The target is tellurite resistance protein TerB from Aestuariispira, and the sequence shown may be only one domain of it. Both the structures and the binding outcomes described here come from computation, with outcomes predicted by scoring modelled interfaces; nothing was measured.

Target sequence: MLMELVDDLRLALERLKHRPFLEAAMATAALVAHSDGVVRLSERTRLDDILETLDLLKIYDVHDAVDLFNRYVDRLETDGGAAVEDALNDIARVSENPEEADLLVRVGMAISCADGDFEEGERRILKQICLTLHLPSENYLVAACSR
Starting binder, a 90-residue minibinder: SRRRYFKALAIAFGLIFIYAFIEAAGIVNAEEQFEKAEEQIVEALKNSEDGDVKLTFEFESKDGTTYYLDFDASENTIRLSVREEDEEDQ

## Design 1: R4H

This edit replaces an arginine near the start of the binder's helix 1 with histidine. It seems that R4H, when placed in the parent sequence (here the starting binder), is predicted to be inconsequential for binding. R4's side chain hydrogen-bonds to the backbone of the target's A33 and rests against D36. H4 keeps the hydrogen bond and sits against A33 instead. Both side chains are polar, which may be why the swap is tolerated. The parent stays unchanged.

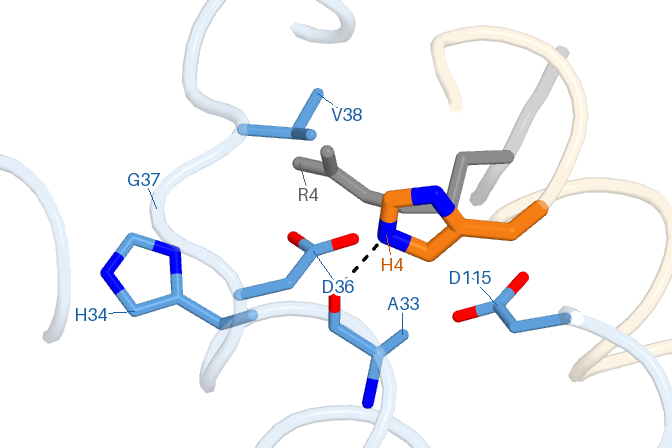
Close-up of R4H, with the old side chain in gray, the new one in orange and target residues, including A33, D36 and D115, in blue. Dashes in these pictures mark polar contacts in a single prediction; the discussion ignores those that don't recur across predictions.

## Design 2: I16L

Position 16 lies midway along helix 1, facing the target. What happens to predicted binding with I16L is that it goes up. In the parent sequence, I16 packs against the target's F21 and Y60. L16 keeps F21 and trades Y60 for L103. The two side chains are equally greasy and equal in size, so the gain probably comes from leucine's different shape suiting this pocket better. I16L is carried forward, and the parent sequence now has L16.

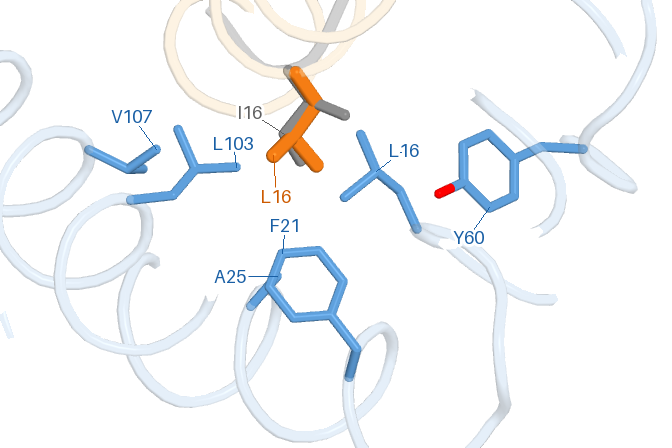
Close-up of I16L beside the target's F21, Y60 and L103.

## Design 3: A24R

Here a small alanine toward the end of helix 1 becomes a long, charged arginine. What A24R produces, where the target is concerned, is much weaker predicted binding. A24 nestles against the target's D8 and L9. With R24, the model settles on no reliable placement for the binder, so there are no new contacts to interpret. A likely reason is bulk: arginine needs far more room than alanine does. The parent sequence stays as it was.

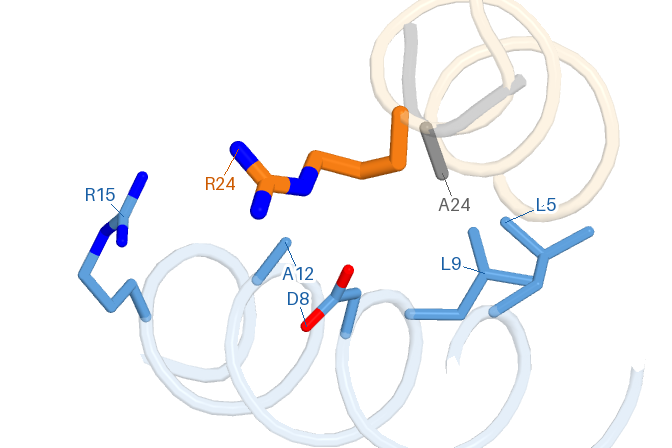
Close-up of A24R near the target's D8, L9 and R15.

## Design 4: L16Y

This edit returns to position 16, now trying a large aromatic. With L16Y in place, the binder is predicted to underperform the parent sequence. L16 touches F21 and L103 on the target, whereas Y16 keeps only F21. Neighbors on helix 1 lose contacts too: F17 with the target's L9, A20 with A12, and F21 with L5. Tyrosine is bulkier than leucine and carries a polar hydroxyl, so it may fit this greasy spot poorly. L16 stays.

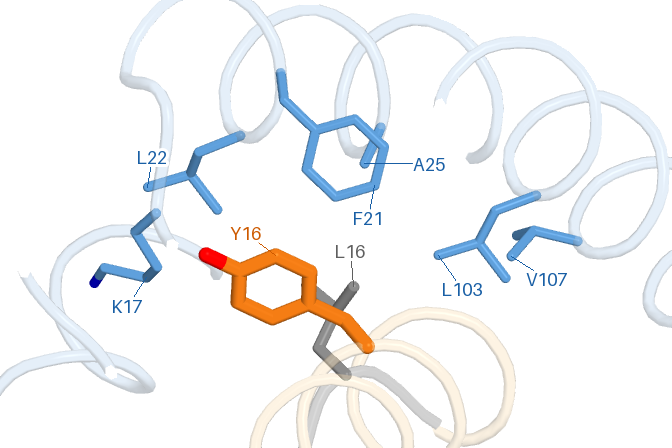
Close-up of L16Y near the target's F21, L103 and V107.

## Design 5: R2N

R2 sits at the very start of helix 1, where its positive charge forms a salt bridge with the target's E43. The R2N variant should bind the target as well as the parent sequence, by prediction. N2 is uncharged and cannot make that salt bridge; it only hovers near R40, L41 and E43. The even result suggests that this charge pair adds little to the predicted binding. The edit is not carried forward.

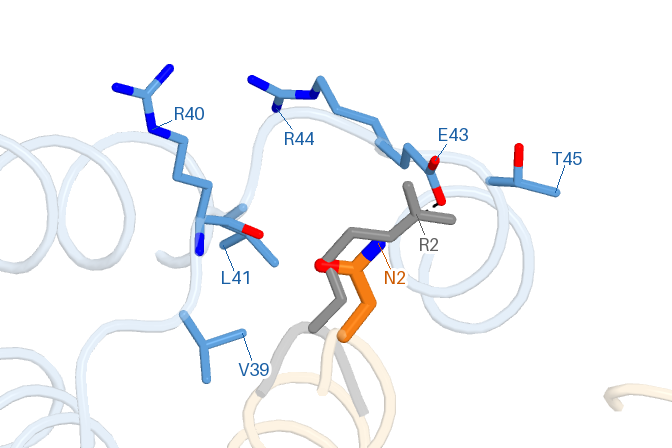
Close-up of R2N near the target's R40, L41 and E43.

## Design 6: L9G

L9 is a helix 1 residue that packs against the target's L47 and F69. With L9G, the predicted association of this binder with the target seems to deteriorate badly. Glycine has no side chain to offer those two greasy residues, and the model no longer finds a dependable pose. The lost hydrophobic contact is the probable cause. The parent sequence keeps L9.

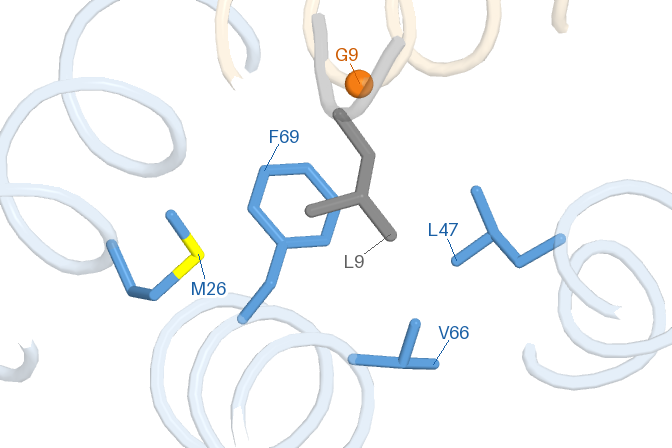
Close-up of L9G near the target's M26, L47 and F69.

## Design 7: D89N

This edit removes a negative charge from the loop at the binder's tail end. It seems that D89N, when placed in the parent sequence, is predicted to be inconsequential for binding. Neither D89 nor N89 holds a lasting contact with the target, which fits the flat result. The binder's I78 picks up a contact with the target's L57, with no visible benefit. The parent sequence is unchanged.

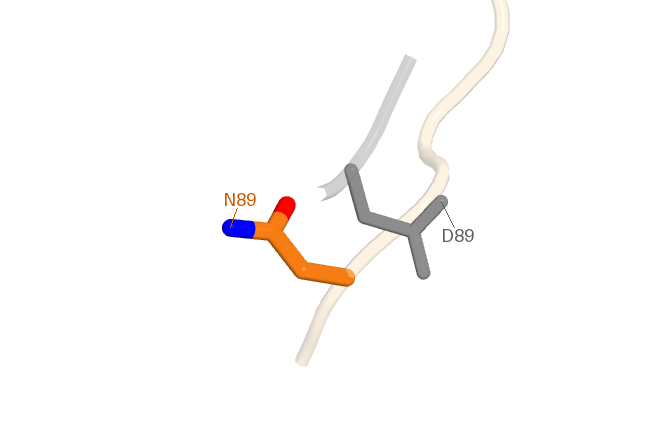
Close-up of D89N, with the old binder laid onto the new pose and no target residue near enough to draw.

## Design 8: L15R

L15 belongs to helix 1 and rests against the target's V107. What happens to predicted binding with L15R is that it goes down sharply. Arginine puts a positive charge where a greasy side chain had met a greasy valine, and the target's positively charged R106 is also nearby. Either feature could be to blame, but the model gives no trustworthy pose from which to check. L15 remains.

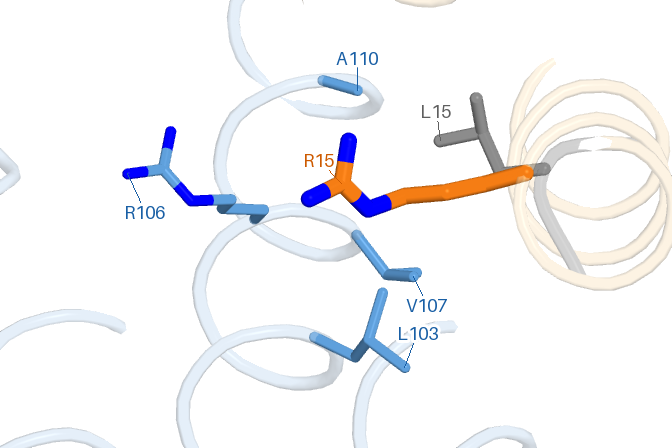
Close-up of L15R near the target's R106, V107 and A110.

## Design 9: A20N

A20 is a small helix 1 residue tucked against the target's A12 and L13. What A20N produces, where the target is concerned, is weaker predicted binding. N20 still touches L13 but gives up A12. Around it, F17 loses the target's L9, A24 loses D8, and E23 loses its salt bridge with R15. Asparagine is larger and more polar than alanine, which may disturb this close-packed stretch. The parent sequence keeps A20.

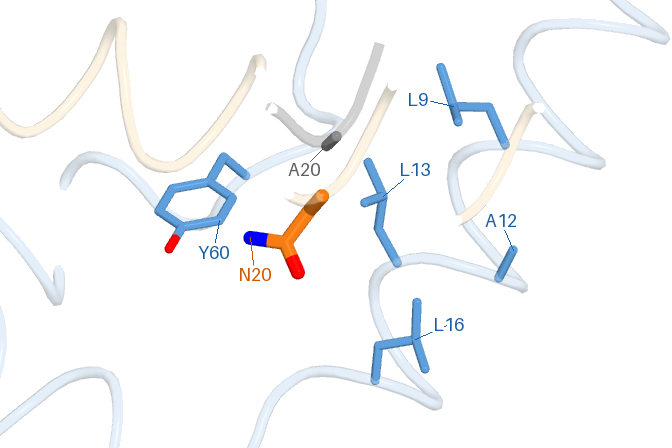
Close-up of A20N near the target's A12, L13 and L16.

## Design 10: E23W

On helix 1, E23 pairs its negative charge with the target's positive R15. With E23W in place, the binder is predicted to underperform the parent sequence. Tryptophan carries no charge, so the salt bridge goes, and W23 finds no stable contact in its place. R2 also loses E43, and L9 loses L47. The missing charge pair is a reasonable explanation, though those other losses may contribute. E23 stays.

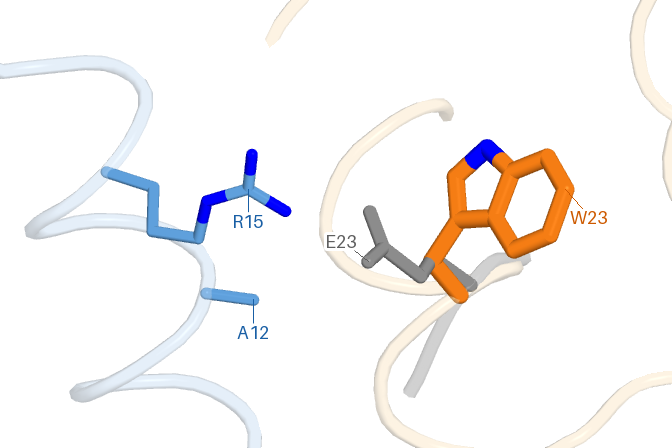
Close-up of E23W near the target's A12 and R15.

## Design 11: L16V, E35K and V42I

Three edits arrive together, one on helix 1 and two on helix 2. The triple variant should bind the target less tightly than the parent sequence, by prediction. V16 keeps the target's F21 but loses L103. K35 swaps a salt bridge with R106 for a meeting of like charges. I42 holds on to A110 and C113, just as V42 does. Elsewhere, L9 loses L47. The shorter side chain at 16 and the repulsion at 35 are both plausible causes, but the edits were not tested apart. None is kept.

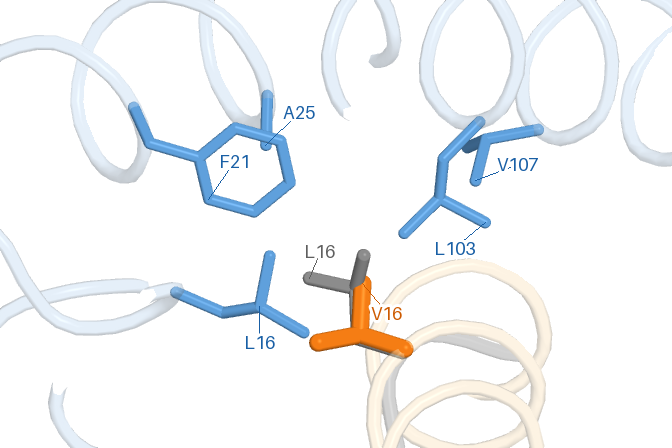
Close-up of L16V near the target's F21, L103 and V107.

## Design 12: A10Y, T77S and L80F

This set changes one helix 1 residue and two on strand 3. With the three edits, the predicted association of this binder with the target seems to improve greatly. The contacts do not explain why. A10 has no steady contact before or after; T77 only grazes the target's T53, and S77 loses even that; L80 packs against L2, while F80 shows no steady contact in this model. Nor can the credit be divided among the three. All are carried forward together, so the parent sequence now has L16, Y10, S77 and F80.

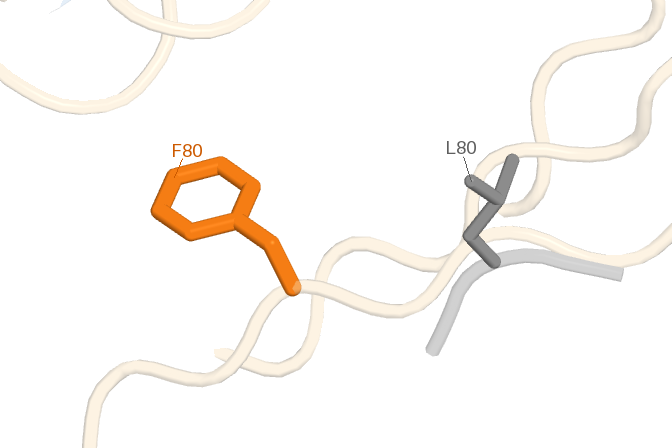
Close-up of L80F, with the old binder laid onto the new pose and no target residue near enough to draw.

## Design 13: L9V

Position 9 is tested again, this time with a slightly smaller greasy residue. It seems that L9V, when placed in the parent sequence, is predicted to be unfavorable to binding. V9 still packs against the target's F69, as L9 does. Y67 gains L2 and E84 gains M1, while E39 loses its salt bridge with R147. Valine's shorter side chain may fill the space beside F69 less well. L9 stays.

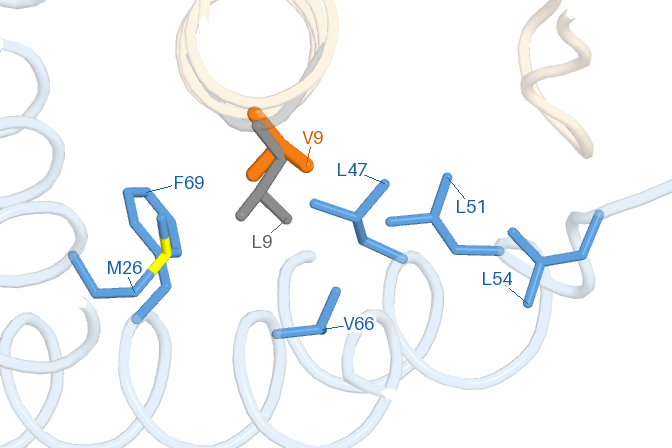
Close-up of L9V near the target's M26, L47 and F69.

## Design 14: L9K

The same position now receives a long side chain with a positive charge. What happens to predicted binding with L9K is that it goes down markedly. K9 still lies against the target's F69, and F13 even gains M26, though E39 loses its salt bridge with R147. Touching F69 is evidently not enough: a charge placed among greasy neighbors probably carries a cost. The parent sequence keeps L9.

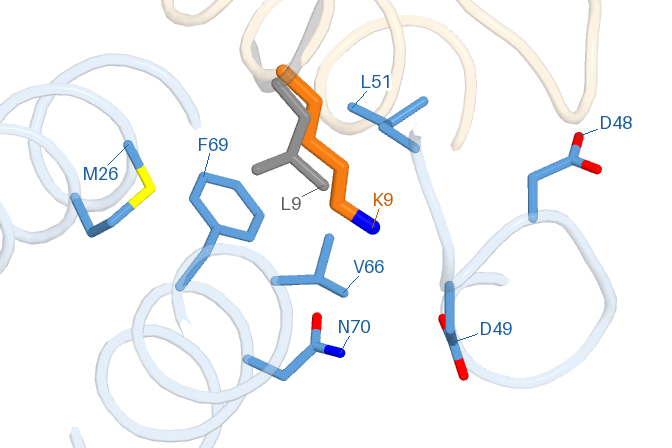
Close-up of L9K near the target's M26, L51 and F69.

## Design 15: Y5W, F6V and E39D

Two neighboring helix 1 residues and one on helix 2 change at once. What the trio produces, where the target is concerned, is unaltered binding, by prediction. Y5 packs against the target's A33, L47, F69 and V73 and hydrogen-bonds to H34; W5 keeps V73 and adds V39. V6 gives up F6's contacts with L47 and I50, and D39 gives up E39's salt bridge with R147. The contacts alone would suggest a loss, so they do not account for the even result. The parent sequence is unchanged.

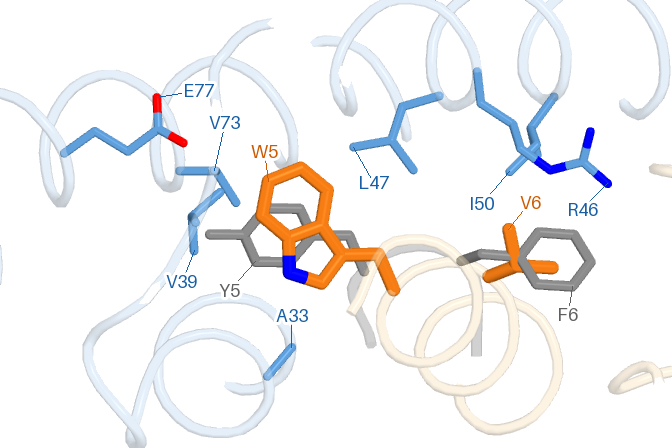
Close-up of Y5W and F6V near the target's A33, V39, L47 and V73.

## Design 16: S1I, A24Q and V42L

These edits fall at the binder's first residue, late in helix 1, and on helix 2. With all three in place, the binder is predicted to underperform the parent sequence by a wide margin. I1 stays only loosely near the target, and L42 keeps V42's contacts with A110, C113 and A114. Q24 still touches D8 and L9 and adds A12. Nearby, A20 loses A12 and K46 loses A114. Glutamine's extra size at 24 may crowd the helix, but the edits were not separated. None is kept.

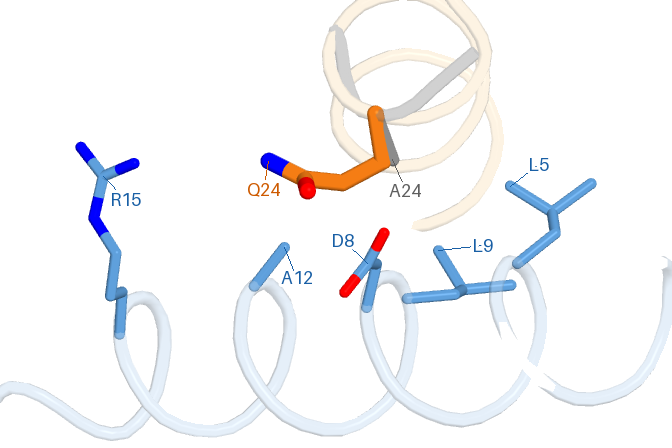
Close-up of A24Q near the target's D8, L9 and A12.

## Design 17: V42D

V42, on helix 2, packs against the target's A110, C113 and A114. The V42D variant should bind the target far less tightly than the parent sequence, by prediction. D42 only brushes C113, while E39 loses R147 and K46 loses A114. Aspartate's negative charge is a poor match for this mostly apolar patch, which probably accounts for much of the drop. V42 stays.

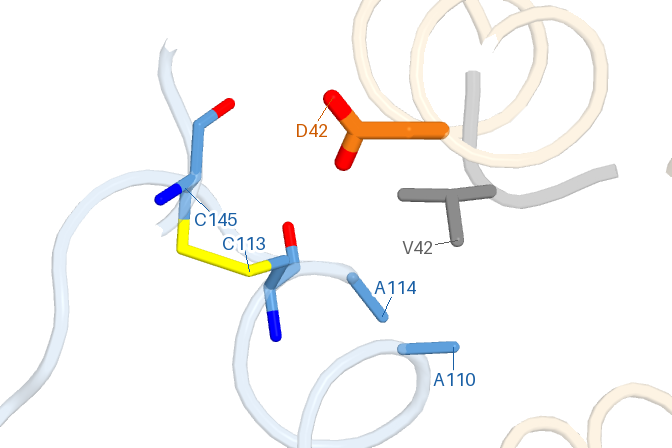
Close-up of V42D near the target's A110, C113 and A114.

## Design 18: E35S

E35, on helix 2, sits only loosely near the target's R106 and R147 in the current parent sequence. With E35S, the predicted association of this binder with the target seems to improve. S35 forms a hydrogen bond with R106, although E39 loses its salt bridge with R147. The small, polar serine may simply settle beside R106 better than glutamate does. E35S is carried forward.

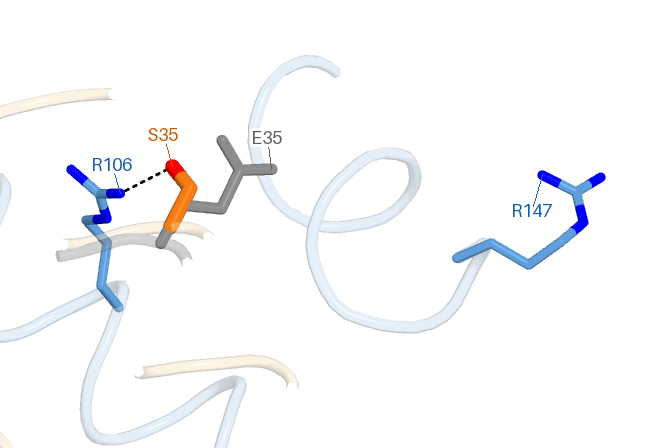
Close-up of E35S near the target's R106 and R147.

## The final sequence

The best design is this last one, which combines I16L, A10Y, T77S, L80F and E35S. It is predicted to bind far better than the starting binder. In its model, F80 packs against the target's L54.

Final binder: SRRRYFKALYIAFGLLFIYAFIEAAGIVNAEEQFSKAEEQIVEALKNSEDGDVKLTFEFESKDGTTYYLDFDASENSIRFSVREEDEEDQ

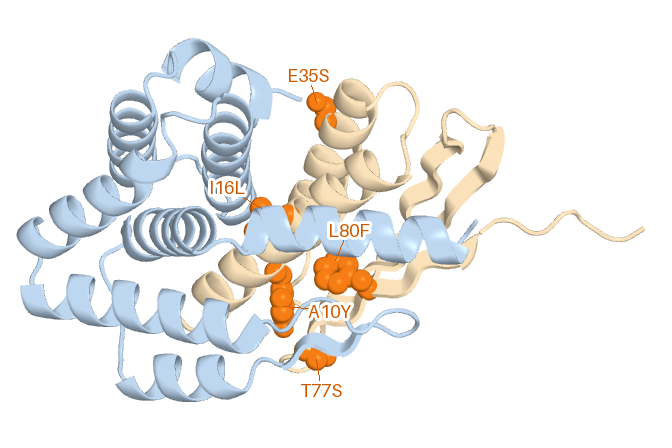
The whole final complex, with the target in pale blue, the binder in pale orange and the side chains that differ from the start as orange spheres.

## What this target wants from a binder

The predictions favor a greasy helix 1 laid against the target's own apolar helices. Position 9 wants leucine, beside F69: glycine, valine and lysine all do worse there. Position 16 also wants leucine, beside F21 and L103. Isoleucine and tyrosine are weaker, and valine falls short in a mixed set. Position 15 should stay greasy near V107, since arginine is costly.

Positions 20 and 24 favor alanine, where the helix runs close to A12, L13, D8 and L9. Larger polar side chains do worse, though the evidence on glutamine at 24 comes from a combined set. At position 23, glutamate suits the target's R15 and tryptophan does not.

On helix 2, position 42 favors valine against A110, C113 and A114, and a negative charge there is to be avoided. Isoleucine and leucine keep similar contacts but appear only in losing combinations, so their own effects are unknown. Position 35 favors serine over glutamate near R106; lysine looks risky, but was tried only alongside other edits.

Positions 2, 4 and 89 tolerate the single changes tried. Positions 5, 6 and 39 tolerate their joint change. Y10, S77 and F80 are favored as a set, and which of them matters remains open.